The starting design was a 69-residue minibinder that rested its second and third helices against a phage tail protein, at a site made mostly of loops.

Target sequence: MLLDSVELGDQLEWVDEFTWDAVAQEQERSLGGQLLVQEGLKIHGRPITLRSGGGEWTPLSVVRQLEVLRDQRLRVMPLVLPDGREFTVIFNRAEGSPLEAEPLFRSVLPQPDDDYLITVRLITVAPPPPTTP

Starting binder sequence: SIREEAEREIKNFQKMVDGLKGRGFEKVVRMGEKAIRFIWETLKGDPELALEYVRKVTRLLKEFLARNQ

Predicted starting complex, target first:
């Protein structure tokens, strides 16, 4: 799994993969009791929340690389999943911190290869226009 | 005792990790062996913390294996 230039490995779980609904729906009742339904397609904005499990833990050095990306305003990034699916994403800041990291084992002096459990919150956006000279 | 319980849980976790050898989980095996070494050292000074740590990694590995059935 690749987020921009950062290798995340293949075992992060997409925890909200199957909760997305691409159709927004509004329902109302008229005074006559009729069901009124309005629908629209959601253009982009699909959440992609990635979380550590038991198959891969993230070195602190990789967490530091993710911090660099997180600290950039509206950084548009390619995301490539292990199955080859590709998305254009930014960090999702609407539902809390877009990057969370917890050490596997507590340490007074963390080292770059110390293992962390992470959550990365992303959201899909329109791909950037092609670069032209 | 807490020490005896921790030792039992570490040995159980070692068996889980050993059972993955030669099955394409070599990164998980290396991670598990690194964790086992750290937990054995933790046990020398703090049996309660070692028990907490081995329970944590055991839960994480069980959740991973459940997803790969």
């Amino acid at each position: 799994m690749l987020l921009d230039s950062v290798e995340l490995g293949d075992q992060l779980e997409w925890v909200d993969e199957f909760t997305w609904d691409a159709v927004a729906q509004e329902q109302e009742r008229s005074l006559g009791g009729q069901l009124l339904v309005q629908e629209g397609l959601k253009i982009h904005g699909r959440p992609i929340t990635l979380r550590s499990g038991g198959g891969e833990w993230t070195p602190l050095s990789v967490v530091r690389q993710l911090e660099v990306l997180r600290d950039q305003r509206l950084r548009v990034m390619p995301l490539v999943l292990p199955d080859g699916r590709e998305f254009t994403v930014i960090f999702n800041r609407a539902e809390g911190s877009p990057l969370e990291a917890e050490p596997l084992f507590r340490s007074v002096l963390p080292q770059p290869d110390d293992d962390y459990l992470i959550t990365v919150r992303l959201i899909t956006v329109a791909p950037p226009p092609p670069t032209t000279p | 005792s807490i020490r005896e319980e921790a030792e039992r849980e570490i040995k159980n976790f070692q068996k889980m990790v050993d059972g993955l050898k030669g099955r394409g989980f070599e990164k998980v095996v290396r991670m598990g062996e690194k964790a086992i070494r750290f937990i054995w050292e933790t046990l020398k000074g703090d049996p309660e913390l070692a028990l907490e740590y081995v329970r944590k990694v055991t839960r994480l590995l069980k959740e991973f294996l459940a997803r790969n059935q």

All structures and binding outcomes here were estimated by computation, and none was measured.

From helix 2, binder Ala35, Phe38 and Ile39 gathered around target Phe105, joined by Tyr53 and Val57 from helix 3. Binder Met31, Val57 and Leu60 lay against target Trp57, while binder Val28, Met31 and Phe64 covered the neighbouring glycines. Salt bridges linked binder Lys27, Lys34, Glu52, Lys56 and Arg67 to target Glu56, Asp115, Arg106, Glu102 and Glu13, respectively. This design served as the current lead until a mutant outperformed it.

Once Lys27→Gly and Lys34→Asp were made in helix 2, the predicted interaction was badly undermined. The lysines had paired with target Glu56 and Asp115, and Lys34 had also hydrogen-bonded to the backbone of target Asp113. No reliable pose emerged, plausibly because glycine removed one attraction and aspartate turned the other into repulsion.

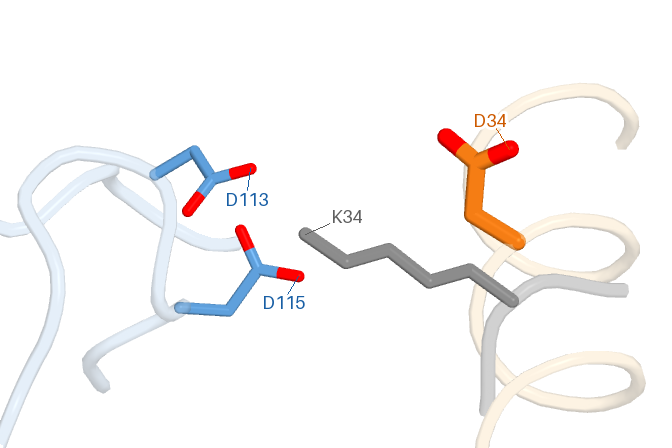
Lys34→Asp near target Asp113 and Asp115, with the old side chain gray, the new one orange and target residues blue. Here and below, any dashes link polar atoms that lie close in one sampled model; the text follows the consensus of the predictions, so the two can differ.

For Tyr53→Trp, the predicted binding outlook was negative. Tryptophan still leaned on target Phe105, but tyrosine's hydrogen bond to the backbone of target Arg106 was gone. A larger ring apparently could not make up for losing a well-placed hydroxyl.

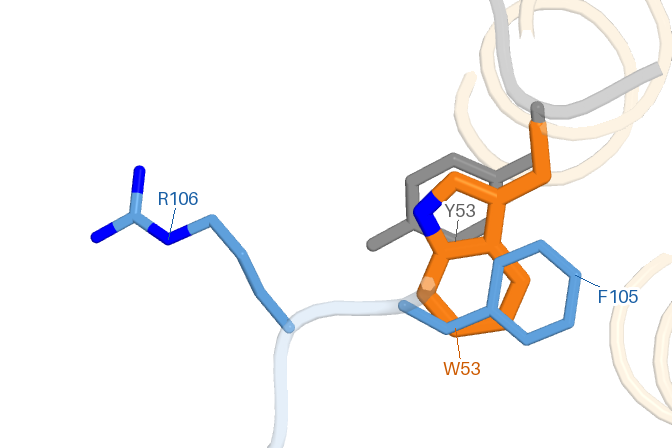
Tyr53→Trp beside target Phe105 and Arg106.

Computed affinity following Ile39→Phe and Glu52→Trp turned out far lower. Ile39 had touched target Phe105, and Glu52 had paired with target Arg106. The mutant could not be placed with confidence, so crowding and the loss of a charge pair both remained possible explanations.

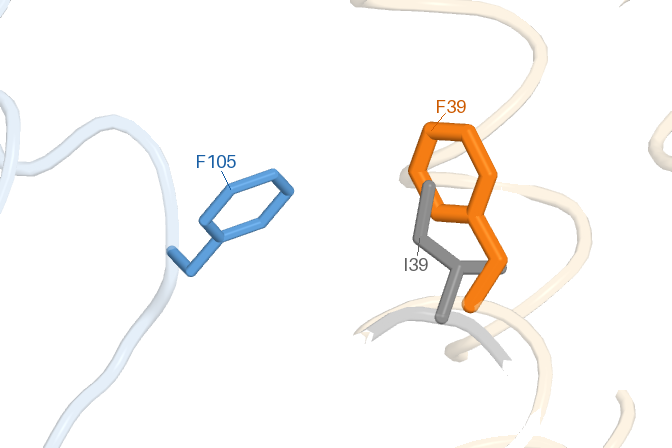
Ile39→Phe beside target Phe105.

Next came Ile39→Val with Glu52→Pro, which hurt predicted binding. The smaller valine still reached target Phe105, but proline offered nothing in place of the salt bridge to target Arg106. Proline also lacks the backbone NH that a helix relies on, so it may have disturbed helix 3.

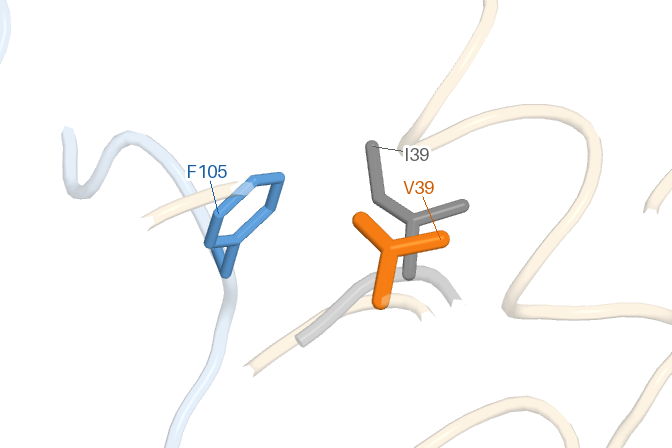
Ile39→Val next to target Phe105.

Leu61→Phe was likely beneficial for binding, relative to the current lead. From helix 3, leucine had only grazed target Gly54, whereas phenylalanine settled against target Trp57, which binder Ala35 now touched as well. The broad ring probably filled out the nonpolar surface around that tryptophan. This mutant became the current lead, and Phe61 was carried forward.

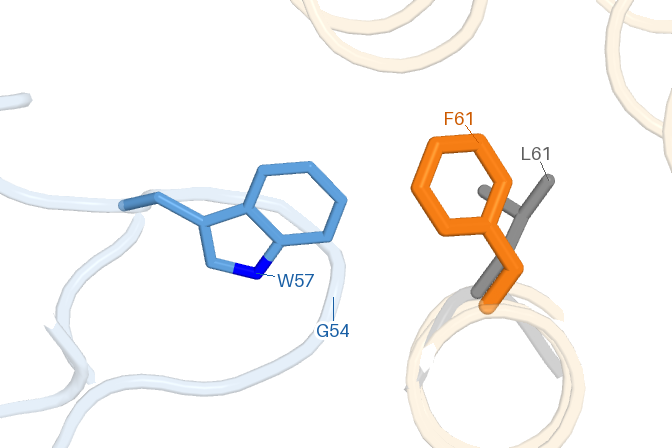
Leu61→Phe near target Gly54 and Trp57.

Together, Phe38→Lys and Phe61→Tyr lowered the modelled affinity. Lys38 stayed against target Phe105 and added a salt bridge to target Asp114, while Tyr61 still met target Trp57. Binder Met31, however, lost touch with target Gly55. These contacts did not clearly explain the decline, though burying tyrosine's hydroxyl may have carried a cost.

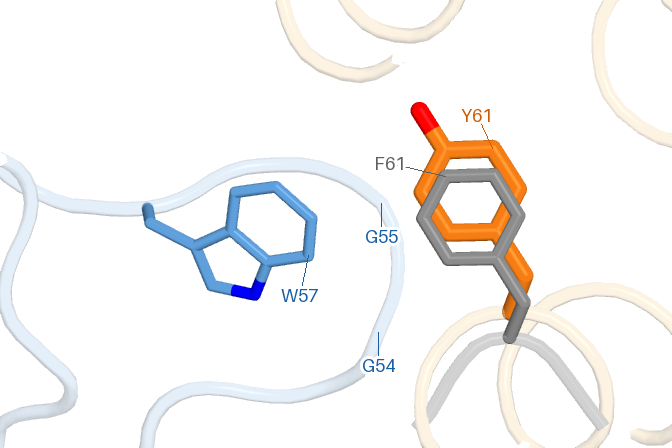
Phe61→Tyr with target Gly54, Gly55 and Trp57.

With Tyr53→Ile in place, the predicted interaction was severely weakened, and no dependable pose was found. Isoleucine had neither a ring to lay against target Phe105 nor a hydroxyl for the backbone of target Arg106. Since tryptophan had been the milder setback, both the ring and the hydrogen bond seemed to matter.

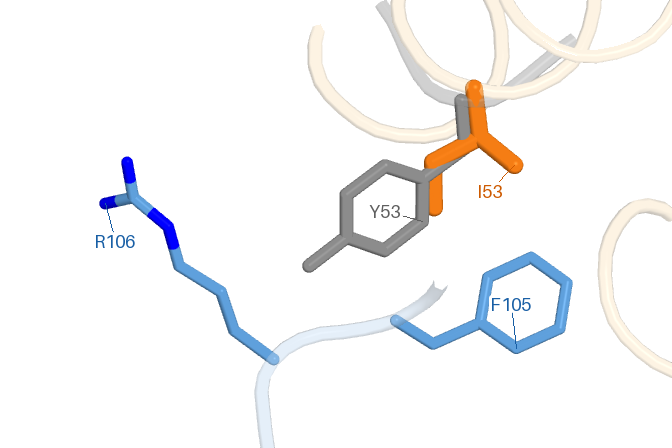
Tyr53→Ile beside target Phe105 and Arg106.

The computed outlook for Val57→Ile with Leu60→Asn was strongly negative. Binder Ile57 kept target Trp57 and Leu104 but lost Phe105. Asn60 gave up target Leu117, touched Gly54 and Trp57, and hydrogen-bonded to Trp57 and the Gly55 backbone. Elsewhere, binder Arg67 gained a hydrogen bond to the target Gly54 backbone, while Lys27 lost its salt bridge and Met31 left target Gly55. The new hydrogen bonds apparently could not repay these losses, a reminder that polar groups must shed water before they pair.

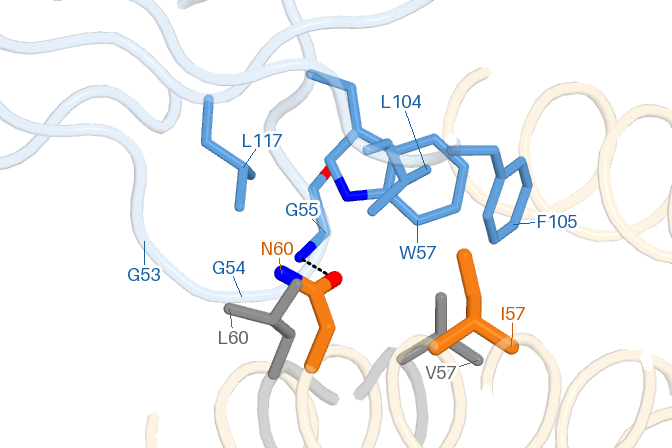
Val57→Ile and Leu60→Asn among target Gly55, Trp57, Leu104, Phe105 and Leu117.

Predicted affinity after Tyr53→Trp and Lys56→Leu was much lower, with no trustworthy pose. Binder Lys56 had paired with target Glu102, lain along Leu104 and hydrogen-bonded to the backbone of Pro103 and Leu104. Leucine could supply none of those polar links. Tryptophan alone had cost less, albeit before Phe61 was added, which suggested that losing the lysine deepened the damage.

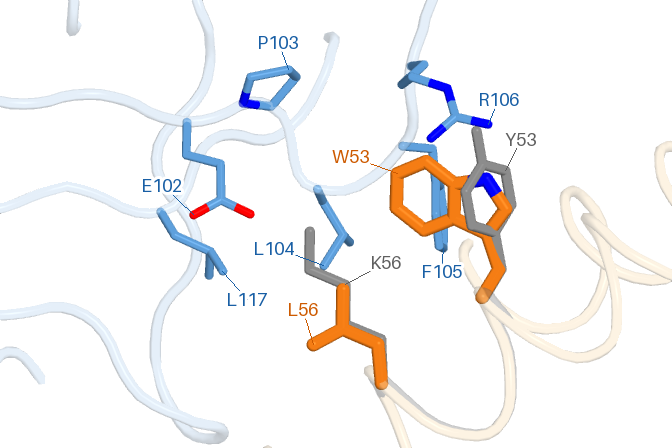
Lys56→Leu and Tyr53→Trp, laid onto the earlier design's pose, near target Glu102, Pro103, Leu104, Phe105 and Arg106.

Ala35→Gly and Phe61→Asp were tried next, and they hurt the computed binding. Both original residues had touched target Trp57, and neither replacement did. Gly35 only brushed target Phe105, while Asp61 hydrogen-bonded to the target Gly55 backbone. Binder Lys27 and Phe64 gained contact with target Glu56 and Gln11, respectively, but Met31 left Gly55. Thinning the nonpolar cover over the target's aromatic rings was a likely cause.

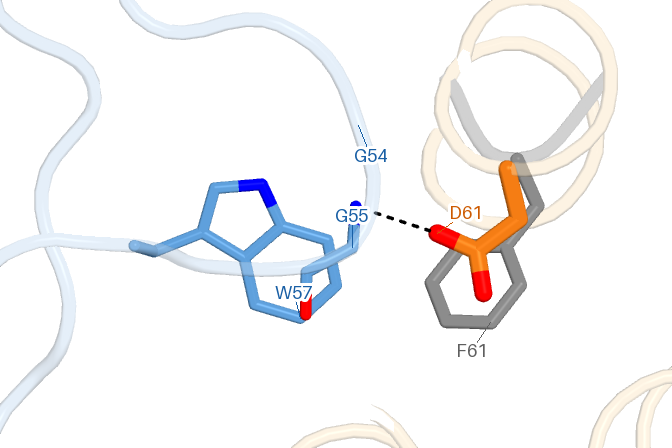
Phe61→Asp near target Gly54, Gly55 and Trp57.

Lys34→Gln with Arg67→Phe was likely detrimental to binding, compared with the current lead. Glutamine kept neither of lysine's links to target Asp113 and Asp115. Phe67 still lay against target Glu13 but could not form a salt bridge, and binder Val57 lost target Leu104. Neutral side chains seemed a poor match for these acidic edges of the site.

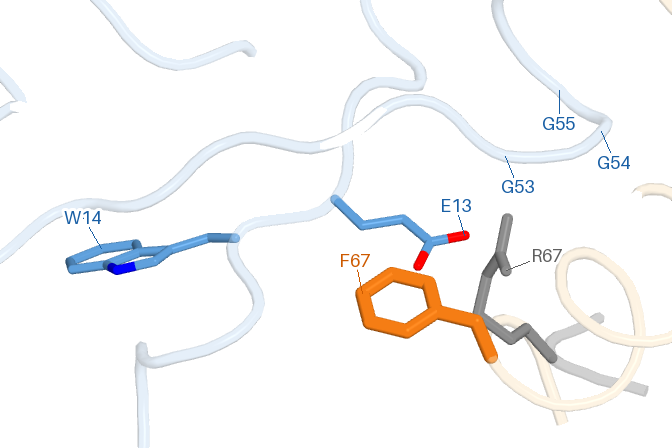
Arg67→Phe with target Glu13, Trp14 and Gly53 to Gly55.

Making Lys34→Arg and Leu60→Ala together sharply lowered the predicted affinity. Arginine preserved the salt bridge to target Asp115 but not the hydrogen bond to the Asp113 backbone. Alanine still touched target Trp57 but fell short of Leu117, possibly leaving a gap. The two effects could not be separated.

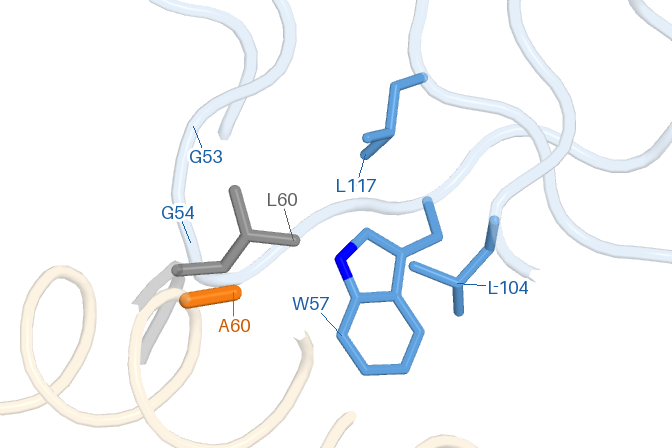
Leu60→Ala near target Trp57, Leu104 and Leu117.

Once Leu60→His was made, the modelled interaction was weakened. Histidine kept target Leu117 but lost Trp57, the reverse of alanine. Of the residues tried here, only leucine spanned both, which suggested that its length and branched, nonpolar shape suited the space.

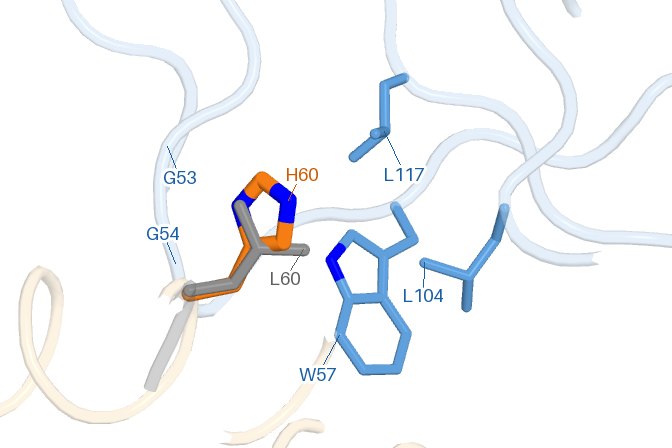
Leu60→His near target Trp57, Leu104 and Leu117.

For Ile39→Tyr with Lys56→Arg, the predicted outlook was very poor. Arginine reproduced lysine's contacts with target Glu102, Pro103 and Leu104, but Tyr39 had no stable hold on the target. Binder Ala35 also left target Phe105, and binder Glu52 and Tyr53 both let go of target Arg106. New contacts from binder Leu43, Leu60 and Phe64 to target Phe105, Gly54 and Gln11, respectively, suggested a shifted fit. The bulky tyrosine may have forced that shift, although it was never tested alone.

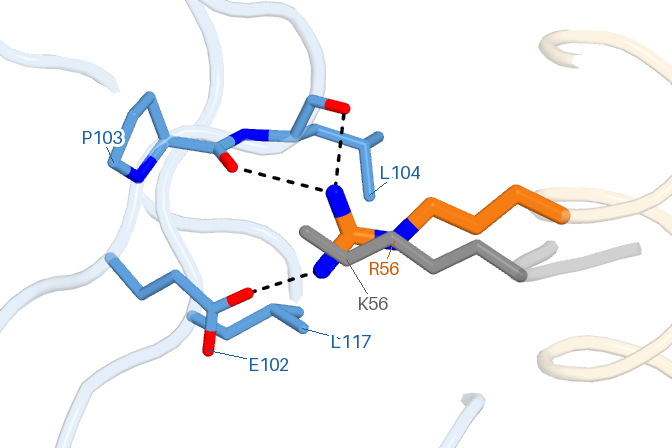
Lys56→Arg with target Glu102, Pro103, Leu104 and Leu117.

Affinity following Phe38→Asn and Val57→Thr was computed to be lower. Asn38 still touched target Phe105, and binder Thr57 kept target Trp57 and Phe105 while losing Leu104. Threonine resembles valine in shape but swaps a methyl for a hydroxyl, which may have been unwelcome among these nonpolar neighbours. The asparagine's share was unclear.

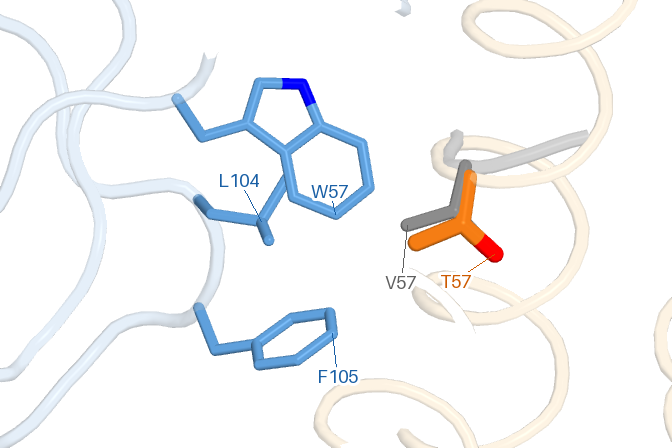
Val57→Thr among target Trp57, Leu104 and Phe105.

Then came Gly32→Tyr with Phe38→Gln, which helped predicted binding. Gly32, in helix 2, had made no lasting contact, whereas tyrosine lay against target Gly54 and Trp57 and hydrogen-bonded to the Gly54 backbone. Glycine leaves its backbone exposed, making it approachable for a flat ring with a polar tip. Gln38 kept the contact with target Phe105. Meanwhile, binder Val57 lost target Trp57 and Leu104, and binder Phe61 also left Trp57. The new tyrosine offered the more visible explanation for the gain, but neither mutation was isolated. Both were carried forward into the current lead.

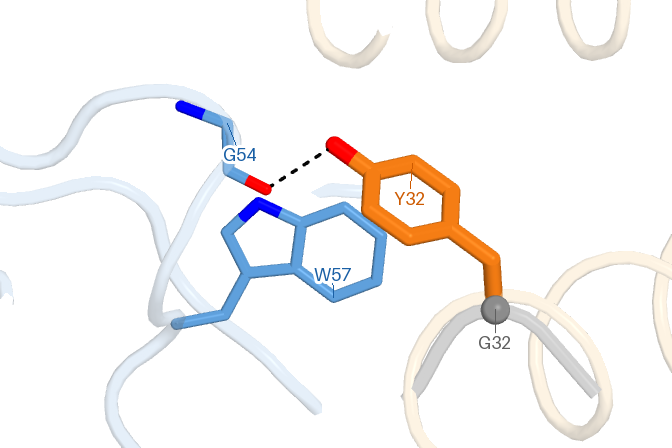
Gly32→Tyr beside target Gly54 and Trp57.

That mutant was the best design overall, combining Gly32→Tyr, Phe38→Gln and Leu61→Phe. It had a confidently modelled interface and was predicted to bind far better than the start.

Final binder sequence: SIREEAEREIKNFQKMVDGLKGRGFEKVVRMYEKAIRQIWETLKGDPELALEYVRKVTRLFKEFLARNQ

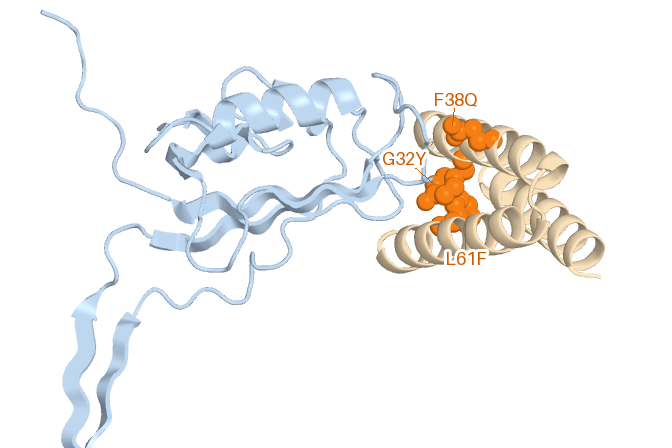
The whole final complex, with the target pale blue, the binder pale orange and side chains that differ from the start as orange spheres.

For this target, the predictions favor close nonpolar cover over its Trp57 and Phe105. On the binder, that means Met31, Ala35, Ile39 and Val57, with Leu60 spanning target Trp57 and Leu117, and Phe64 over the glycine loop. They also favor an aromatic ring brought up to target Trp57, first by binder Phe61 and then by Tyr32, which reached the loop's backbone too. Binder Tyr53 appears to need both its ring and its hydroxyl, while position 38 can accommodate glutamine.

Around this core, the predictions favor matched charges: binder Lys27, Lys34, Lys56 and Arg67 facing the target's acidic residues, and Glu52 facing its Arg106. They argue against removing or reversing those charges, replacing Tyr53, enlarging position 39, shrinking position 60, or putting polar side chains at binder positions 57, 60 and 61. Much of this comes from paired mutations, so the evidence is most direct for keeping Tyr53 and Leu60 and for choosing phenylalanine over leucine at 61.